Biochemist: A leucine on one helix of the target, the bacterial conjugal transfer protein TrbM, has several side chains of our nanobody binder gathered around it. We number sequentially along each chain, without an antibody scheme.

The target is MKNTVITAVLLCAFAAGTAHAEEKADPNDPCVMVLCLAGKLDGSSPVECDPMYKSFMSIRKKNKHGFLPNHTADARKKKLNECPAADAGTVNKIISSFGRLKSF

The starting binder is QVQLQESGGGLVQAGGSLRLSCAASGSNFRIVVAGWYRQAPGKQRELVAVIYDDVPGYADSVKGRFTISRDNAKNTVYLQMDSLRPEDTAVYYCNAIIRGSSSGMYWGQGTQVTVSS

Co-folded model of the target and the binder:
Amino acid sequence: MKNTVITAVLLCAFAAGTAHAEEKADPNDPCVMVLCLAGKLDGSSPVECDPMYKSFMSIRKKNKHGFLPNHTADARKKKLNECPAADAGTVNKIISSFGRLKSF
Amino acid sequence: QVQLQESGGGLVQAGGSLRLSCAASGSNFRIVVAGWYRQAPGKQRELVAVIYDDVPGYADSVKGRFTISRDNAKNTVYLQMDSLRPEDTAVYYCNAIIRGSSSGMYWGQGTQVTVSS
């Protein structure tokens, strides 16, 4: 959300209740997408990541003959690489496991 | 229930160092992937460091100055920040994906880092 300074006053996130610590992540944020998909590689698929999984899977390439797995993987890799902090090895593992899938 | 508690922020002069900690409270879980985001006034939140399977990744703006690490025994993720610059001034948030009895995606409440020139 806004870059509201979360001051020391908000150290008690529970007490403040209104601290924006629970701001929902943008499903199209490539960095959150990397975190969610890396977790999925290791068997952790929390429901909070479902929008990110859906967003990732919505990236698809096809032609008149159908789904194009290799082009889809390339487009998905390009999306994940929009995250500056994403490690190339981690992105490659994600794409190797999930990049060619039609669905989870 | 897992909660992430950040600590280690504060005021430091340019060229100085700070070490941020993000401790996950609870038992019978592990941190699968964790990251540090920052948000400066008037700017978008950005992921500056991430660690998965003990492999770190860094934004170009912090490479060589920041080091992310983790201590599995303490369920804690660290961000060592060296050679700090005024442009590093921001609220720093940790974010983690947890596996175990309380699987989920969690965010800390944020800790302020202020670097004076």

Structural biologist: That is target L35, met by binder V33, V50 and I97. All the complexes here are modeled, and every binding outcome is a prediction drawn from them rather than a measurement.

Biochemist: Does Y52P, in CDR2, make a stronger binder or a weaker one?

Structural biologist: A weaker one, by prediction. The tyrosine lies against target A38 and L41, whereas proline only grazes T90. The pose shifts, and a new salt bridge from binder D54 to target K93 apparently cannot replace the ring's packing.

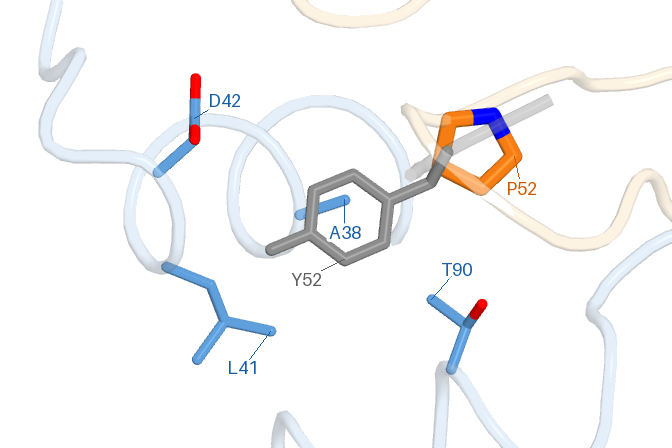
Y52P near target A38, L41 and T90, with the old side chain gray, the new one orange and target residues blue. In every panel, a dashed line is a polar contact in that particular model; some don't hold up in repeat predictions, and the text doesn't count them.

Biochemist: Does I97F, in CDR3, improve binding?

Structural biologist: No, predicted binding is far worse. Isoleucine fits against target L35 and P46. With phenylalanine no reliable pose emerges, so I can only suspect that the ring is too bulky there.

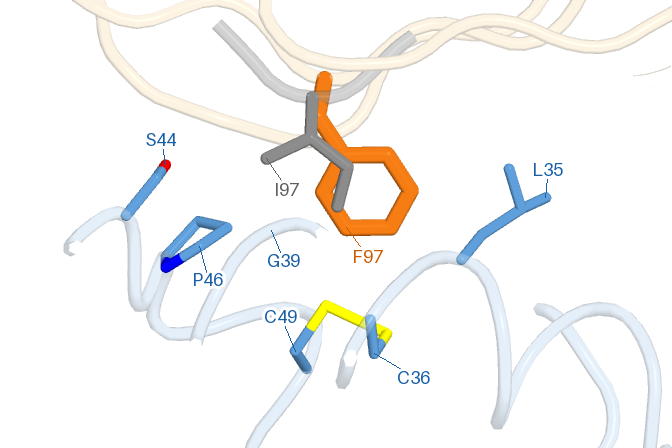
I97F with target L35, G39 and P46.

Biochemist: Would it bind better or worse after M105K, also in CDR3?

Structural biologist: Much worse, the model suggests. Methionine rests against target E48, so lysine might seem a natural partner, but the complex has no dependable placement. Perhaps this spot needs nonpolar packing more than an opposite charge.

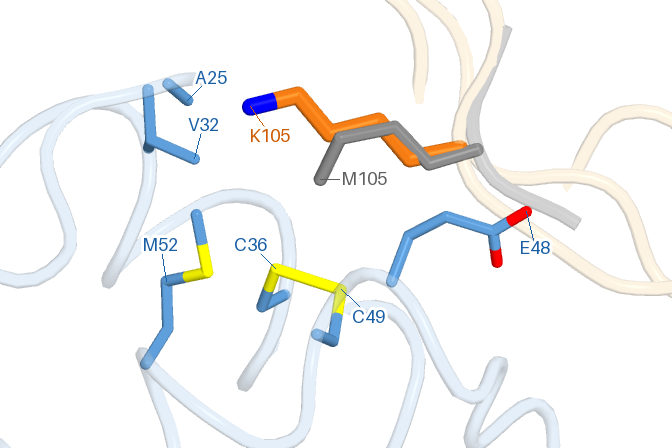
M105K laid onto the earlier design's pose, near target V32, C36 and E48.

Biochemist: What is the impact of V32K, in the binder's CDR1?

Structural biologist: Computed binding strength decreases. Valine packs against target D42; lysine keeps that contact and adds a salt bridge to it, while binder Y37 gains packing and a backbone hydrogen bond at the target's own V32. These gains don't explain the decline.

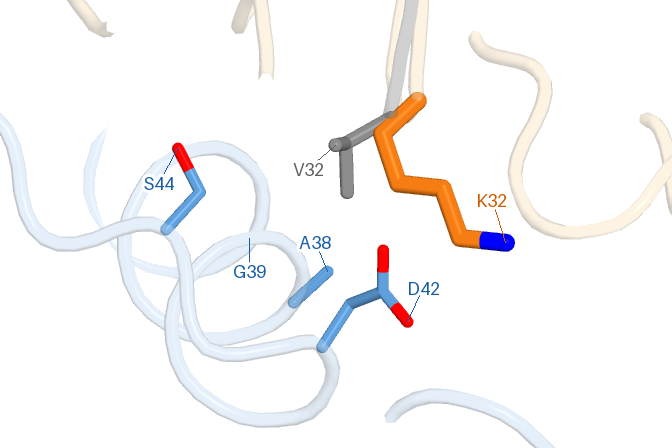
Binder V32K with target D42 and S44.

Biochemist: What happens to affinity with M105F?

Structural biologist: Predicted affinity rises, and this becomes the best design so far. Methionine reaches just target E48, but the ring also covers V32, C36 and C49, and binder I97 picks up target G39. Burying that largely nonpolar patch probably pays.

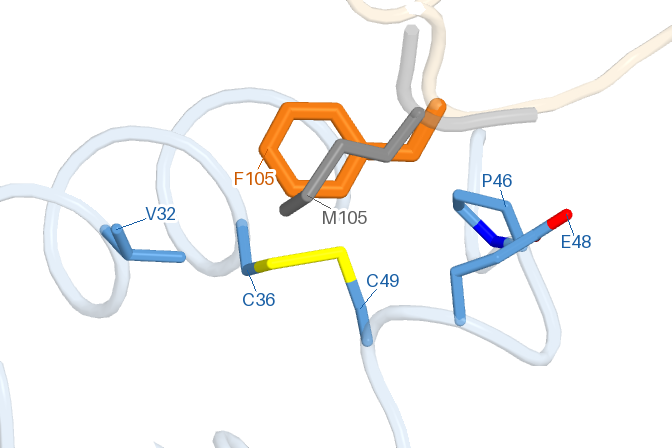
M105F among target V32, C36, E48 and C49.

Biochemist: Would you keep Y52F or drop it?

Structural biologist: Drop it; modeled binding suffers. The ring still meets target A38 and L41, but without the hydroxyl it loses T90, which tyrosine reaches in this design. Binder V50 gains target A85, while I98 and R99 let go of target S44. The hydroxyl may help seat the binder.

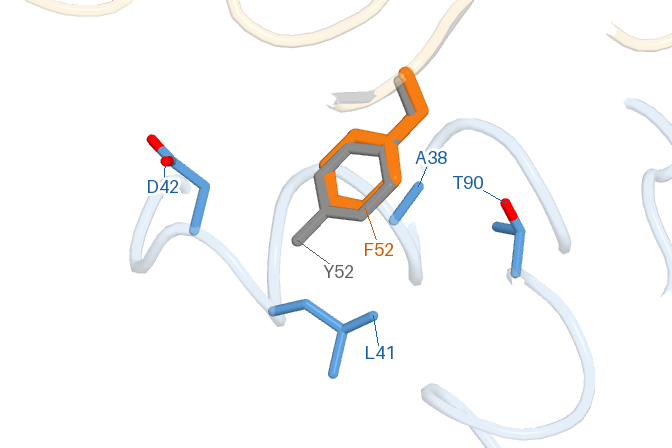
Y52F beside target A38, L41 and T90.

Biochemist: Is F105L stronger or weaker than the best design so far?

Structural biologist: Weaker, in the prediction. Leucine keeps target E48 but gives up V32, C36 and C49, and binder Y37 leaves target L35. Leucine and methionine both fall short, so the ring's breadth seems to matter beyond hydrophobicity.

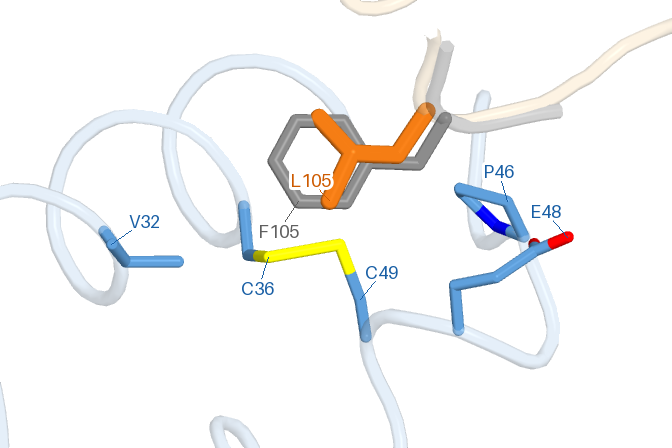
F105L with target V32, C36, E48 and C49.

Biochemist: Does V33M, in CDR1, help?

Structural biologist: No, it is expected to bind far worse. Valine sits against target L35 and A38, and methionine yields no trustworthy pose. A longer side chain may have no room against that helix.

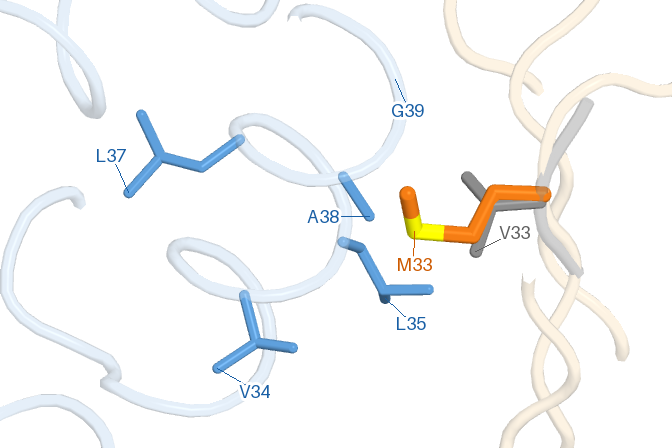
V33M laid onto the earlier design's pose, by target L35 and A38.

Biochemist: Better or worse after Y58E, in CDR2?

Structural biologist: Far worse, as computed. Y58 makes a backbone-to-backbone hydrogen bond with target A85, whereas glutamate merely brushes P84 and A85. Binder V50 gains A85, and R99 loses target G43. The tyrosine side chain may hold its backbone in position for that bond.

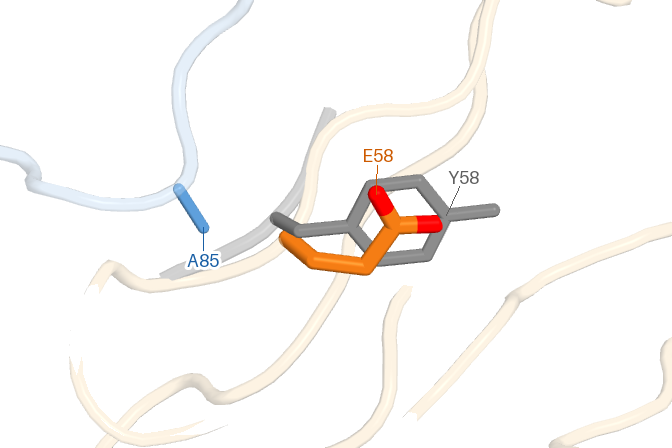
Y58E next to target A85.

Biochemist: How does S103T, in CDR3, affect binding strength?

Structural biologist: It increases in the model, so we carry it forward with M105F. Serine has no lasting contact, while threonine nestles against target S44 and P46, plausibly thanks to its extra methyl. Binder V32 also gains S44. The improvement comes despite binder I97 leaving target C36 and G39, and I98 losing its backbone hydrogen bond to S44.

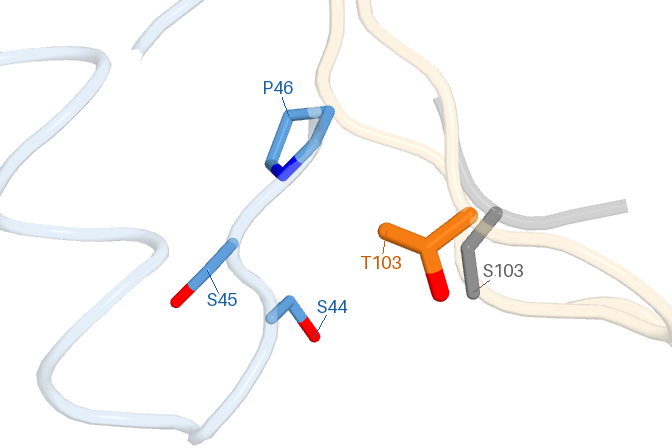
S103T by target S44, S45 and P46, with the old binder laid onto the new pose.

Biochemist: And what does T103Y do to affinity?

Structural biologist: Predicted affinity falls. Tyrosine keeps target S44 and P46 and adds S45, hydrogen-bonding to its backbone, while binder F105 gains target L35. But binder V33 loses target A38, and the salt bridges from binder D53 to target K93 and binder R99 to target D42 break. The larger residue seems to gain locally at the wider interface's expense.

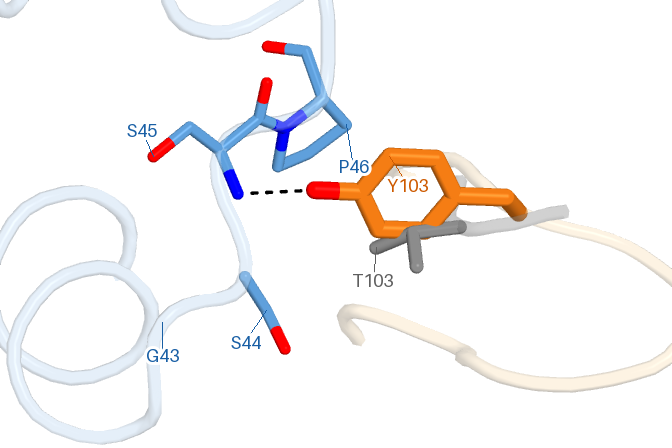
T103Y along target S44, S45 and P46.

Biochemist: Keep or drop N95R, at the base of CDR3?

Structural biologist: Keep it; computed binding improves, and it joins M105F and S103T. Asparagine only skims target L35, and arginine only skims target V32. Binder F105 now packs against L35, so the benefit may be indirect, though the contacts leave that uncertain.

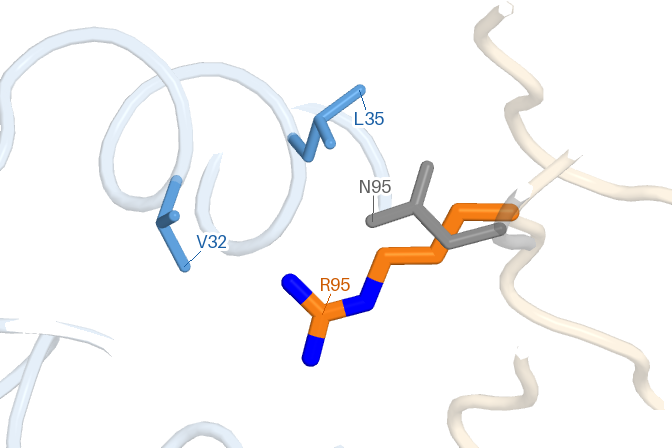
N95R near target V32 and L35.

Biochemist: Does P56E, in CDR2, give a stronger or weaker binder?

Structural biologist: A much weaker one is predicted. Both residues hardly reach target D87, but binder D53 loses its salt bridge to target K93. Proline may brace the loop, or the added negative charge may be unwelcome near D87; this step can't separate the two.

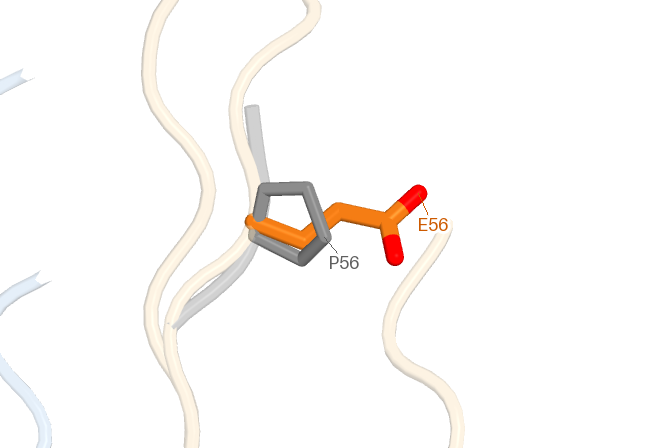
Close-up of P56E, with no target residue near enough to be drawn.

Biochemist: Does T103A improve binding?

Structural biologist: No, modeled binding worsens. Alanine gives up threonine's packing on target S44 and P46, and binder R99 loses its hydrogen bond to S44. With serine and tyrosine also behind, a compact branched side chain appears to suit this loop.

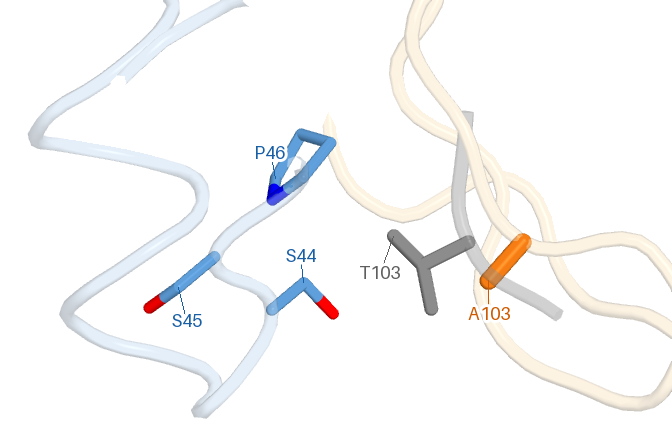
T103A by target S44, S45 and P46.

Biochemist: Would it bind better or worse with Y52N?

Structural biologist: Worse, by prediction. Asparagine loses target L41 and only grazes A38 and T90. Binder V50, D53 and V55 also lose their respective contacts with target L35, K93 and D87. Polarity alone seems no substitute for a ring that carries a hydroxyl.

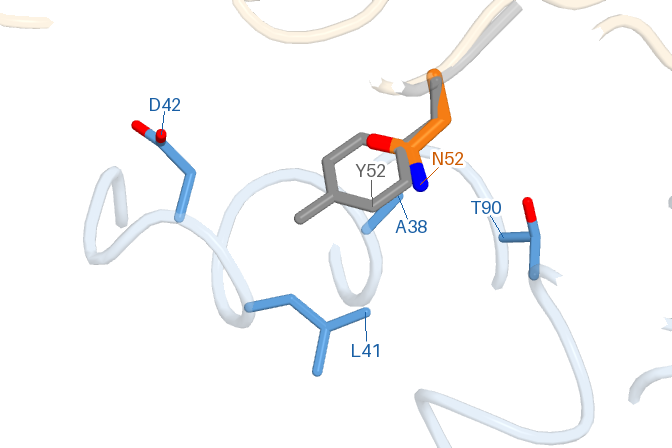
Y52N with target A38, L41 and T90.

Biochemist: What is the impact of R99K, in CDR3?

Structural biologist: Computed binding strength is essentially unaffected, so arginine stays. It forms a salt bridge with target D42 and hydrogen bonds to S44 and the D42 backbone, while lysine makes only glancing contact with that stretch. Those bonds may be worth little once competition from water is considered.

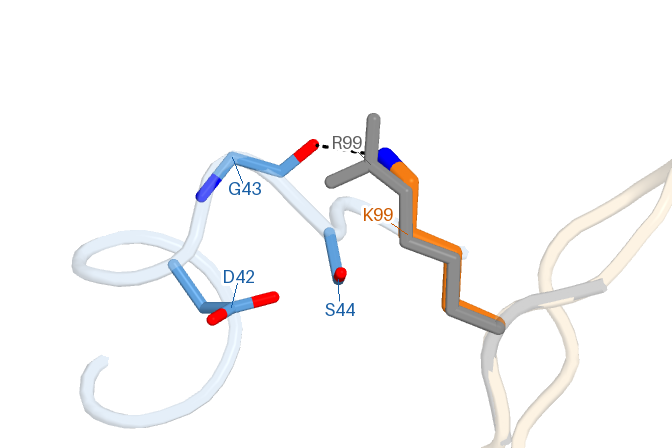
R99K near target D42, G43 and S44.

Biochemist: What happens to affinity with V55D, in CDR2?

Structural biologist: Predicted affinity holds about steady, and valine stays. Valine packs against target D87. Aspartate puts a like charge beside D87 but forms a salt bridge with K93, and the two effects may cancel.

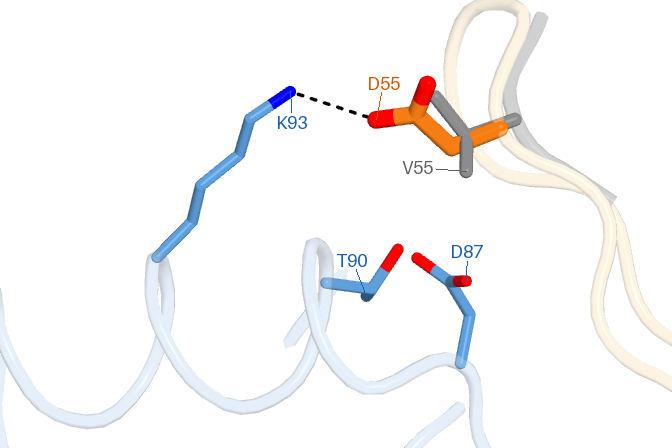
V55D with target D87, T90 and K93.

Biochemist: Which design comes out best overall?

Structural biologist: The one carrying N95R+S103T+M105F. It has a confidently modeled interface and is predicted to bind far better than the start.

Its sequence is QVQLQESGGGLVQAGGSLRLSCAASGSNFRIVVAGWYRQAPGKQRELVAVIYDDVPGYADSVKGRFTISRDNAKNTVYLQMDSLRPEDTAVYYCRAIIRGSSTGFYWGQGTQVTVSS

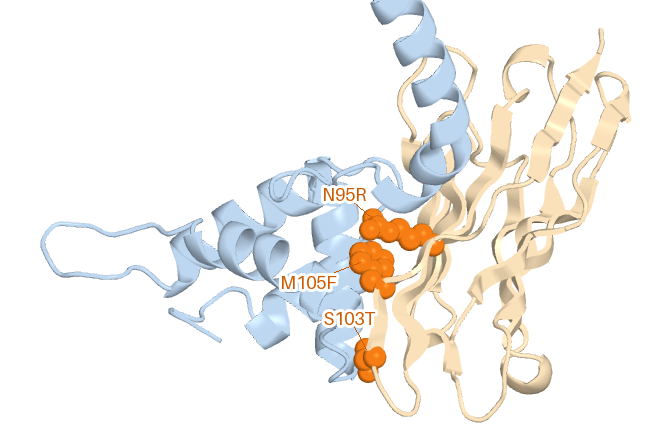
The whole final complex, with the target pale blue, the binder pale orange and the side chains that differ from the start as orange spheres.

Biochemist: So what does this target want from a binder?

Structural biologist: The predictions favor closely fitted packing around the target's L35 helix and neighboring loops. On the binder, that means a broad aromatic ring at 105, over target V32, L35, C36 and C49, and compact branched residues at 33, 97 and 103: valine against target L35 and A38, isoleucine against P46, and threonine against S44 and P46. They also favor tyrosine at 52, spanning target A38, L41 and T90, tyrosine at 58 by target A85, proline at 56, and arginine at 95. Several weaker variants lose the salt bridge from binder D53 to target K93, so it looks worth preserving. Position 99 tolerates lysine, and 55 aspartate.

The predictions argue against the bulkier replacements at 33, 97 and 103, smaller side chains at 52, 103 and 105, and glutamate at 56 or 58. They also discourage adding lysine at 32 or 105 simply because a target acid lies nearby.